# Building a nanobody against a PAAR domain-containing protein

An aspartate in a β-strand is the most distinctive residue of this site: it puts a negative charge among mostly greasy and polar neighbours. The target is a PAAR domain-containing protein, and the binder is a nanobody.

Target sequence: MKVEYLLIGRGLDGKIKMDDYPKQKLLLGEVTVQAAGCGNNGTPLKTFEVDHIQHNGHVYAVAIGRSATGQEIIQFIESSGVKPIPDELL

Starting nanobody sequence: QVQLQESGGGLVAAGGSLRLSCAASGNISSIAVMGWYRQAPGKERELVASILGRRATYYADSVKGRFTISRDNAKNTVYLAMASLKPEDTAVYYCAARGQRELVSTRLRESDVDYWGQGTQVTVSS

Modelled complex:
Amino acid sequence: MKVEYLLIGRGLDGKIKMDDYPKQKLLLGEVTVQAAGCGNNGTPLKTFEVDHIQHNGHVYAVAIGRSATGQEIIQFIESSGVKPIPDELL
Amino acid sequence: QVQLQESGGGLVAAGGSLRLSCAASGNISSIAVMGWYRQAPGKERELVASILGRRATYYADSVKGRFTISRDNAKNTVYLAMASLKPEDTAVYYCAARGQRELVSTRLRESDVDYWGQGTQVTVSS
């Protein structure tokens, strides 16, 4: 089952990614084809550590790629419109 | 206002298994996250595993795949099933809990713990 993951860090602050649940890490990467025969041209995958954040009676999947304060996380949850993890998965 | 009571520690041979239990009593509706810390001799405490709700879990890298945290909602009890135990797992294991807040993270920091159990010794002989 897929849920929304709120991304914080690695240039993706406030972005939302749909992915399978549960995951303790997300690995995101761009495949850049600059020459024949190369898939991932040495661009490292962006690693996010998933945390479960309870806020206002809901639980959110938050993928952390940098340090962030609790207030910063709350602000991104509210501004991004990220949907909470459905109760049947909790 | 919340009491945490641990059980299940003891001596076990390397490769063996143990199951720790932590029963919460008192104002249990105020608890958001429960988990397990451990402290080996001469080391700082470290978070081993935690759980929010029934399925929102965290595991330290050193125990992933060997330890499983679970929760019995009806009994307000969390369990730590420890398998493939190593001498390095020897420590005092502490139940820890955090109460409800505006924001609660399942990755429970030591400074954020509201309630501690008394600790239970786990000793893994080689």

Residues are numbered sequentially along each chain, so antibody numbering schemes do not apply. Structures and outcomes alike were computed, not measured: each change was judged by how a structure prediction model rated the resulting interface.

The aspartate is the target's Asp51. In the starting model, the binder's CDR3 ran along the strand containing it, with Val104 and Thr106 pairing backbone to backbone with the target's Gln54 and His52. Leu103 sat against a greasy patch of Ile53, Gly70, Ile73 and Ile74. CDR2 covered His52, Gln24 and the chain end at Leu89 and Leu90. Each mutant below was built on the working design, meaning the best sequence so far.

## 1. Gln100Asn + Ser105Trp

This CDR3 mutant was predicted to bind far worse than the working design, which stayed unchanged. Gln100 had hydrogen-bonded to the target's Gln54, and Ser105 to its Asp51. Neither new side chain could be placed reliably. Tryptophan is much larger than serine and cannot offer Asp51 a charge, which may have counted against it.

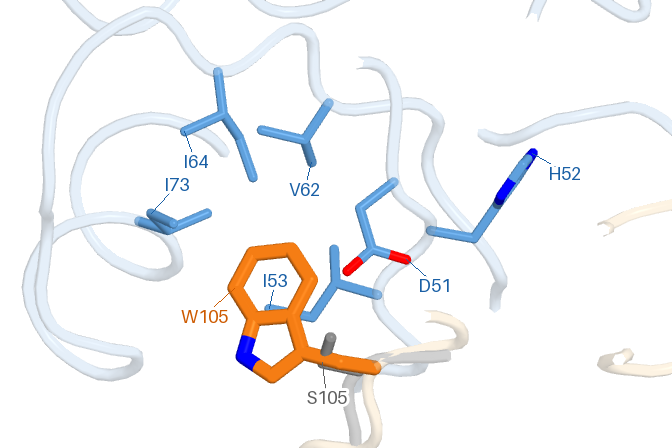
Ser105Trp beside target residues Asp51, His52 and Ile53, with the old side chain gray, the new one orange and the target blue. The close-ups each come from a single predicted structure, whose polar contacts are dashed; the text counts only contacts that most of the models share.

## 2. Leu52Tyr + Arg54Asn

With these two CDR2 replacements, the mutant scored far below the working design, and neither was kept. Leu52 had made only slight contact with the target's Gln54 and Val59, while Arg54 lay against Leu90 and hydrogen-bonded to its backbone. The model gave no dependable position for either new residue. Asparagine is shorter than arginine and uncharged, so it probably could not replace that reach.

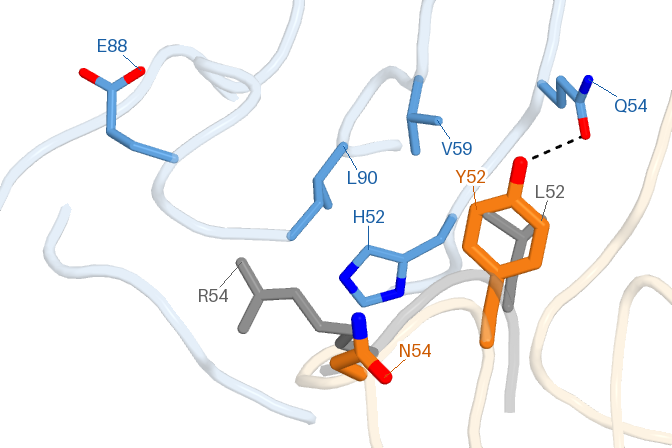
Leu52Tyr and Arg54Asn near target residues His52, Gln54, Val59, Glu88 and Leu90.

## 3. Leu103Trp + Arg107Lys

The model rated this CDR3 mutant a far poorer binder, so the working design was retained. Trp103 kept contact with the target's Gly70 and Ile74 but lost Ile53 and Ile73. Lys107 kept only its backbone hydrogen bond to Asp51, losing the salt bridge to Glu49 that Arg107 had made. Contacts from the binder's Tyr59 to Gln24 and Glu102 to Ile74 also went. Tryptophan's bulk was perhaps too much for the pocket leucine had filled.

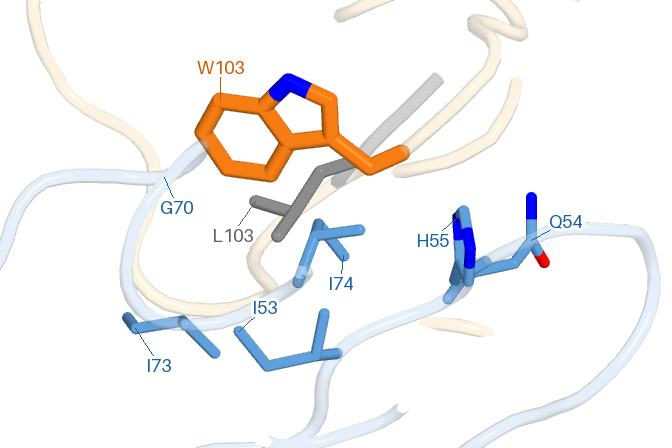
Leu103Trp against target residues Ile53, Gly70, Ile73 and Ile74.

## 4. Arg54Asp + Val104Tyr

One replacement in CDR2 and one in CDR3 were together predicted to be severely damaging; neither was carried forward. Arg54 had held the backbone of the target's Leu90, and Val104 had paired through its own backbone with Gln54. Both new residues lacked a trustworthy placement. Aspartate reverses arginine's charge, a plausible handicap, but the pair cannot show which replacement did the harm.

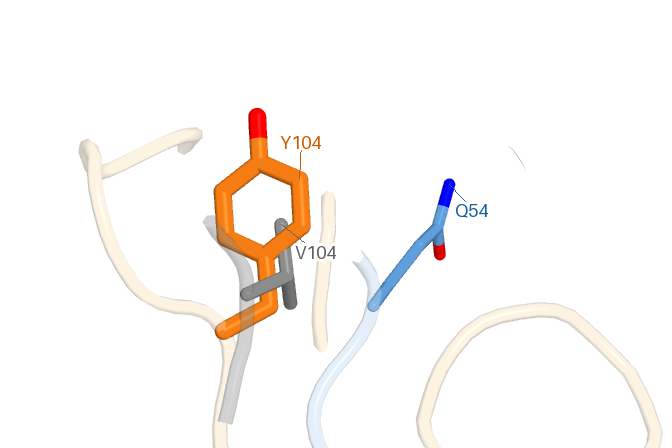
Val104Tyr beside target residue Gln54.

## 5. Tyr58Arg + Arg107Tyr

This mutant was much less likely to bind, by the model, and the working design stood. In CDR2, Tyr58 had rested on the target's Gln24. In CDR3, Arg107 had bridged to Glu49 and hydrogen-bonded to the backbone of Val50, while its own backbone bonded to Asp51. No new contacts could be read with confidence. Losing the aromatic ring over Gln24 may have been part of the cost.

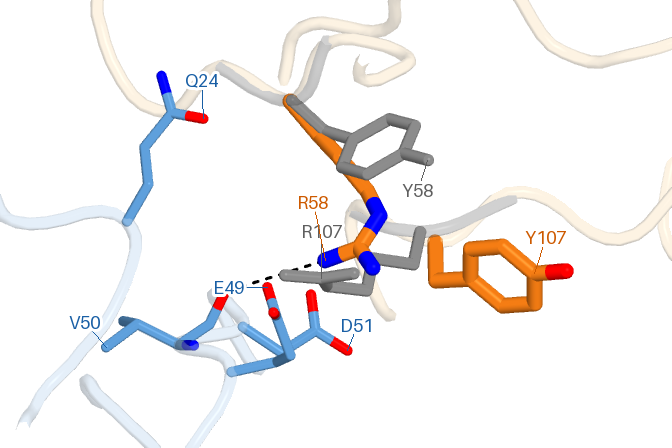
Tyr58Arg and Arg107Tyr near target residues Gln24, Glu49, Val50 and Asp51.

## 6. Leu52Arg + Ser105Gln

Compared with the working design, this mutant was a far poorer predicted binder, and both replacements were dropped. Leu52 had lightly touched the target's Gln54 and Val59; Ser105 had hydrogen-bonded to Asp51. Neither Arg52 nor Gln105 settled into a reliable position. A charged side chain is a doubtful substitute for leucine beside Val59, though the two effects cannot be separated.

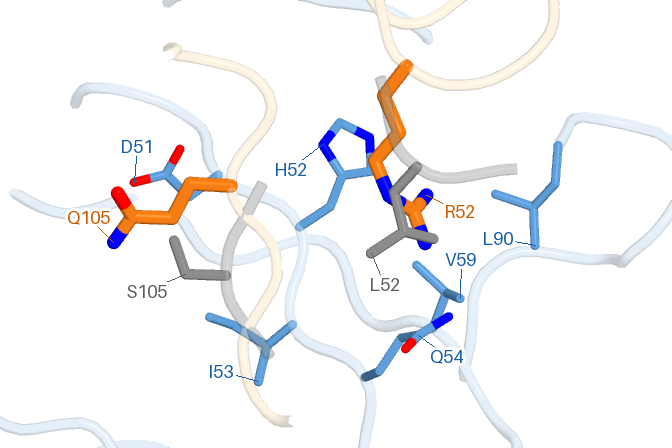
Leu52Arg and Ser105Gln near target residues Asp51, His52, Gln54 and Val59.

## 7. Gly53Lys + Ala56Tyr

This CDR2 mutant was predicted to bind better than the working design and took its place, so Lys53 and Tyr56 were carried forward. Gly53 had made no steady contact; Lys53 lay along the target's Val59. Ala56 had touched His52, whereas Tyr56 reached His52, Val59 and Ile85. The binder's Arg55 gained a hydrogen bond to the backbone of Leu90, while Tyr59 lost its backbone bond to Gln24. The larger side chains probably helped by covering more of the target, but their shares are unknown.

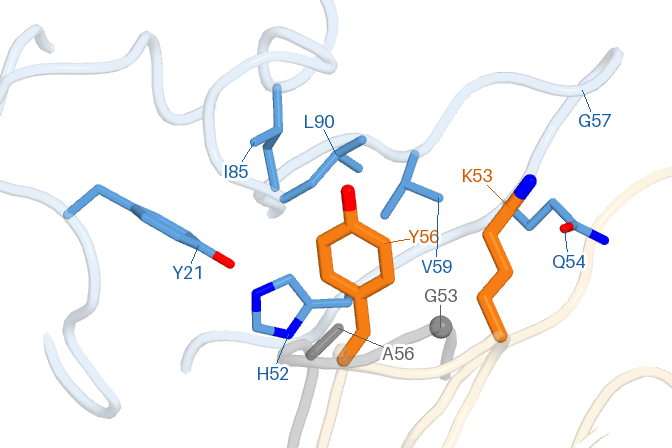
Gly53Lys and Ala56Tyr near target residues His52, Val59, Ile85 and Leu90.

## 8. Leu103Ile + Val104Ile

The mutant scored below the working design, a plain loss but not among the heaviest, and Leu103 and Val104 were retained. Ile103 still touched the target's Ile53, Gly70, Ile73 and Ile74, and residue 104 kept its backbone pairing with Gln54. The listed contacts therefore do not explain the drop. Isoleucine's different branching may have fitted less well, but that is only a guess.

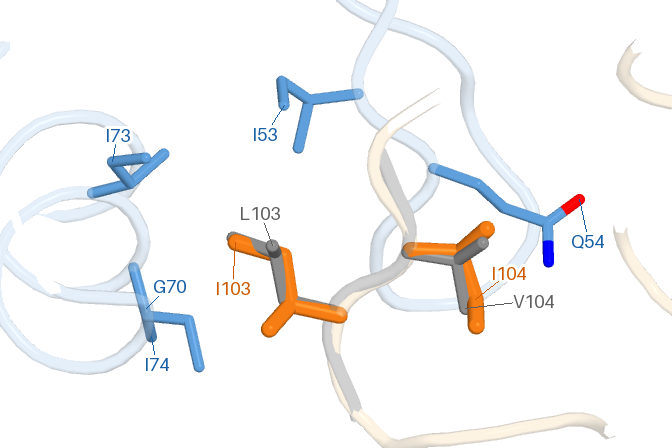
Leu103Ile and Val104Ile near target residues Ile53, Gln54, Gly70, Ile73 and Ile74.

## 9. Leu52Gln + Gln100Ser

Together, these replacements were predicted to be highly damaging, and the working design did not change. Leu52, by now packed more firmly on the target's Gln54 and Val59, became a polar glutamine. Gln100, which had hydrogen-bonded to Gln54, became a much shorter serine. Neither could be positioned with confidence. Serine probably fell short of Gln54, and glutamine is less suited than leucine to greasy Val59.

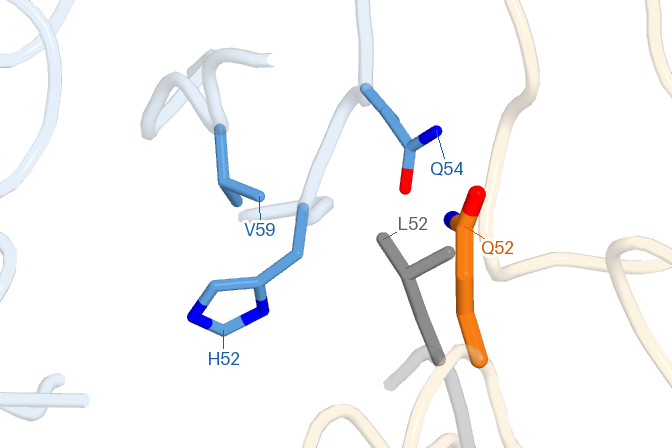
Leu52Gln near target residues His52, Gln54 and Val59.

## 10. Ser105Ala + Thr106His

By the model, this CDR3 mutant was far less likely to bind, and the working design remained in place. Ser105 had hydrogen-bonded to the target's Asp51. Thr106 had bonded to Asp51 through its backbone and to His52 through both backbone and side chain. The placement of both new residues was too uncertain to interpret. Alanine cannot make the serine's side-chain hydrogen bond, a likely part of the loss.

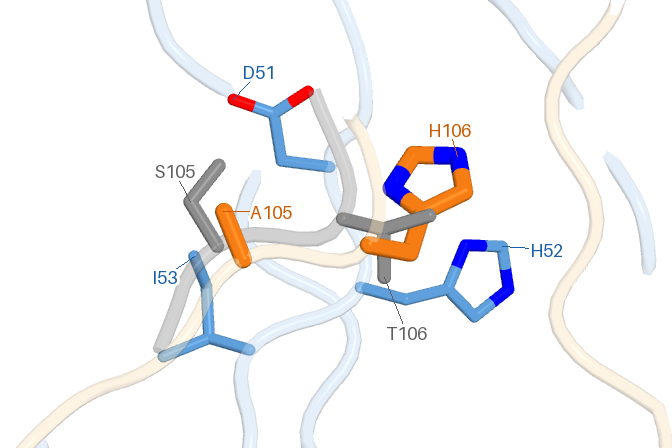
Ser105Ala and Thr106His near target residues Asp51, His52 and Ile53.

## 11. Tyr56Val

This mutant, a single replacement in CDR2, was a better predicted binder and became the working design. Tyr56 had covered the target's His52, Val59 and Ile85; Val56 kept His52 and met Leu90 instead. Nearby, the binder's Lys53 added contact with Leu90, and Arg55 moved its hydrogen bond from the backbone of Leu90 to that of Glu88. A compact, greasy side chain seems to suit this spot, perhaps by leaving room for its neighbours.

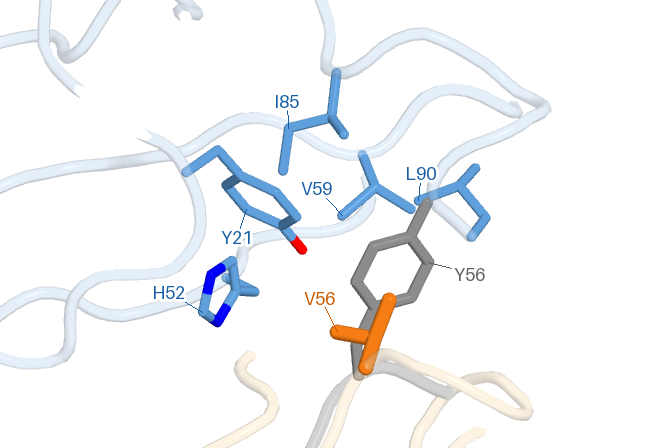
Tyr56Val near target residues His52, Val59, Ile85 and Leu90.

## 12. Arg55Pro + Val56Gln

Next to the working design, this mutant was predicted to bind far worse, and neither replacement was adopted. Arg55 had hydrogen-bonded to the backbone of the target's Glu88 and packed against Leu89 and Leu90; Val56 had covered His52 and Leu90. Neither new side chain had a reliable pose. Proline has no long, charged side chain with which to replace arginine's contacts, which probably hurt.

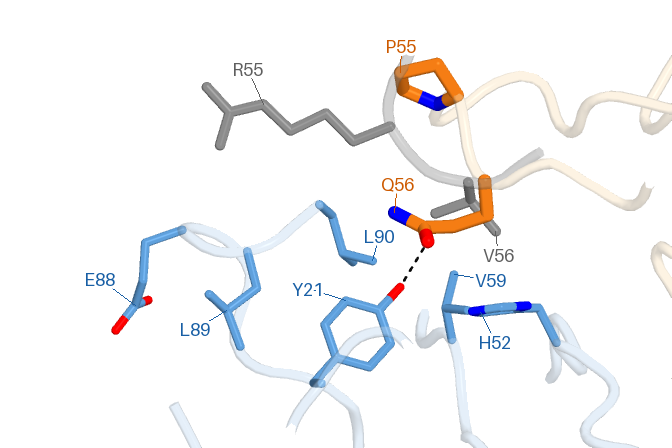
Arg55Pro and Val56Gln near target residues His52, Glu88, Leu89 and Leu90.

## 13. Tyr58Asp + Ser105Lys

The model put this mutant far below the working design, which was kept. Tyr58 had lain over the target's Gln24, and Ser105 had hydrogen-bonded to Asp51. Lysine could in principle pair with that acid, yet no dependable contact appeared for either replacement. Aspartate lacks tyrosine's broad aromatic face, which may have weakened the Gln24 side, but the pair leaves Lys105 itself unjudged.

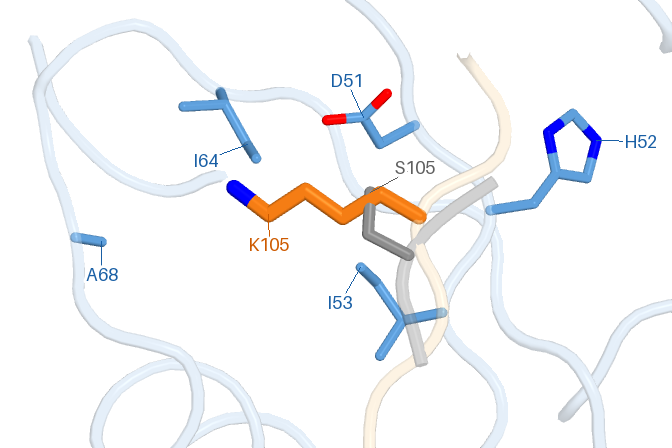
Ser105Lys near target residues Asp51, His52, Ile53 and Ala68.

## 14. Leu52Val + Arg107Ser

This pairing was predicted to be strongly damaging, and both original residues stayed. Leu52 had packed on the target's Gln54 and Val59. Arg107 had bridged to Glu49, hydrogen-bonded to the backbones of Gln24 and Val50, and held Asp51 through its own backbone. No confident arrangement emerged for the new pair. Serine is too short and uncharged to replace arginine's side-chain contacts, a possible reason for the loss.

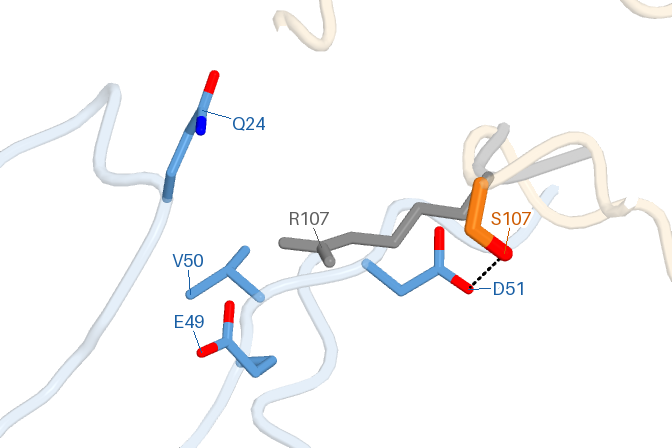
Arg107Ser near target residues Gln24, Glu49, Val50 and Asp51.

## 15. Ser105Arg + Arg107Val

This CDR3 mutant was more likely to bind, by the model, so Arg105 and Val107 entered the working design. Arg105 formed a salt bridge with the target's Asp51, lay against Asp51 and Ile53, and hydrogen-bonded to the backbone of Ala68. Val107 gave up arginine's bridge to Glu49 but kept its backbone bond to Asp51 and its packing there. The gain plausibly came from opposite charges meeting at Asp51, although the two replacements were never tested apart.

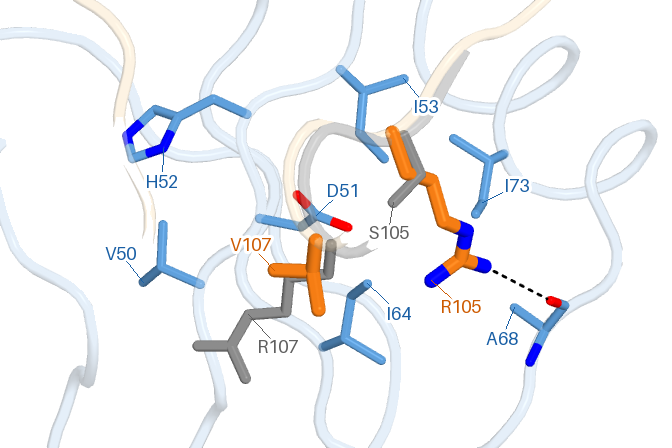
Ser105Arg and Arg107Val near target residues Val50, Asp51, Ile53 and Ala68.

## 16. Leu52Val + Val107Tyr

The mutant was predicted to bind worse, a plain decline, and the working design was left alone. Val52 kept the target's Gln54 but lost Val59, as might be expected of a shorter side chain. Tyr107 kept its backbone bond to Asp51 but not its packing. Elsewhere, Gln100 lost its bond to Gln54 and Arg105 its packing on Asp51, while Arg55 gained a bond to the backbone of Leu89.

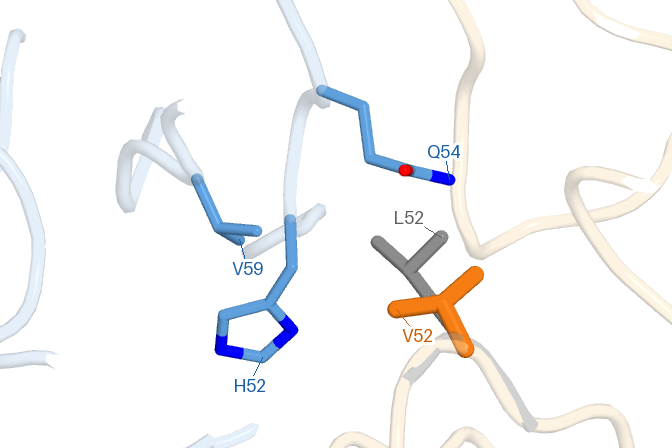
Leu52Val near target residues His52, Gln54 and Val59.

## 17. Glu102Tyr + Thr106Ser

This mutant was a far poorer predicted binder, so Glu102 and Thr106 were retained. Yet Tyr102 kept the backbone bond to the target's His55 and the packing on His55 and Ile74. Ser106 preserved threonine's contacts and even added side-chain hydrogen bonds to Asp51 and His52. The only listed loss was Leu103's contact with Ile73, which seems too small to account for so large a drop.

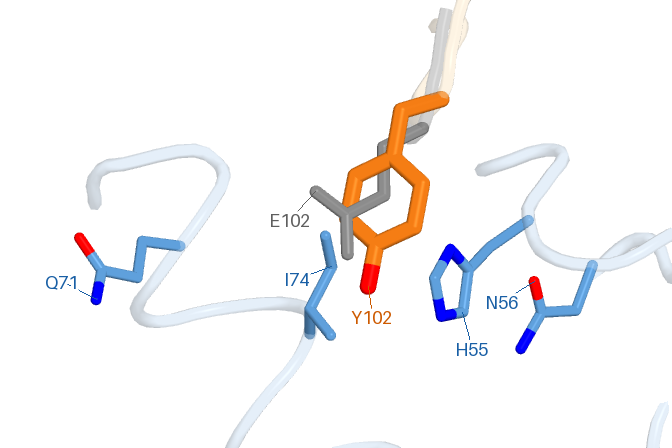
Glu102Tyr near target residues His55, Asn56, Gln71 and Ile74.

## 18. Lys53Gly + Val104Gly

Combining these glycines was predicted to be very damaging, and neither was accepted. Lys53 had packed on the target's Val59 and Leu90, and Val104 had paired by backbone with Gln54. Neither position could then be modelled confidently. Glycine at 53 merely restored the starting residue, and glycine's flexibility may have loosened the strand pairing at 104, but the two effects remain entangled.

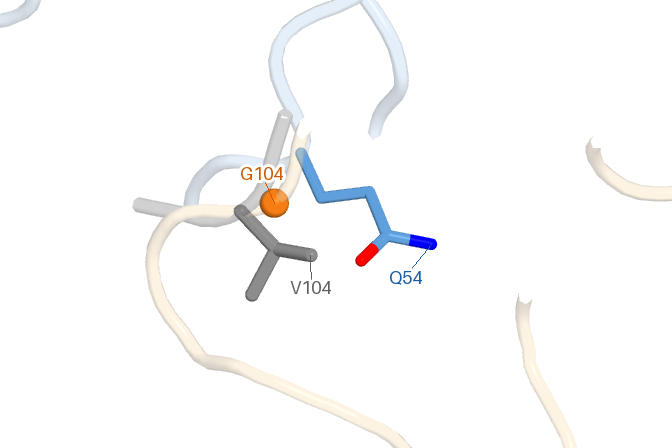
Val104Gly beside target residue Gln54.

## The best design

The best predicted binder was the mutant from section 15. It differed from the start by Gly53Lys + Ala56Val + Ser105Arg + Arg107Val and was predicted to bind far better.

Best design sequence: QVQLQESGGGLVAAGGSLRLSCAASGNISSIAVMGWYRQAPGKERELVASILKRRVTYYADSVKGRFTISRDNAKNTVYLAMASLKPEDTAVYYCAARGQRELVRTVLRESDVDYWGQGTQVTVSS

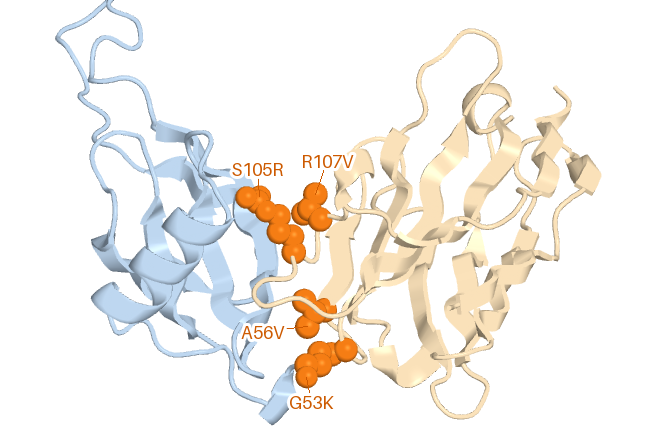
The whole modelled complex, with the target pale blue, the binder pale orange and the changed side chains shown as orange spheres.

## What this target wants from a binder

The predictions favored a CDR3 that pairs with the target's strand from Asp51 to His55. Leu103 filled the greasy patch, and both tryptophan and isoleucine there came with losses. Val104 worked through its backbone, yet tyrosine, isoleucine and glycine all accompanied poorer scores. Gln100, Glu102 and Thr106 are also best left alone, though every test of them was paired.

At 105, arginine suited Asp51 when valine sat at 107. Tryptophan, glutamine, alanine and lysine fared badly in other pairings, so positive charge alone may not be enough. Val107 was acceptable alongside Arg105; whether it would be without Arg105 is unknown.

In CDR2, the clearest lesson is at 56, where valine beat tyrosine in the only single replacement. Lys53 covered Val59 and Leu90, and Leu52 appeared preferable to tyrosine, arginine, glutamine or valine. Tyr58 over Gln24 and Arg55 near the chain end also look worth keeping. Arg54 is less certain: its replacements failed in pairs, but it has no listed contact in the best design.

The predictions therefore favor compact greasy side chains at 52, 56 and 103, an arginine facing Asp51, and an undisturbed CDR3 backbone. They advise against bulk at 103 and polar or charged residues at 52, with the caution that most of this evidence comes from paired changes.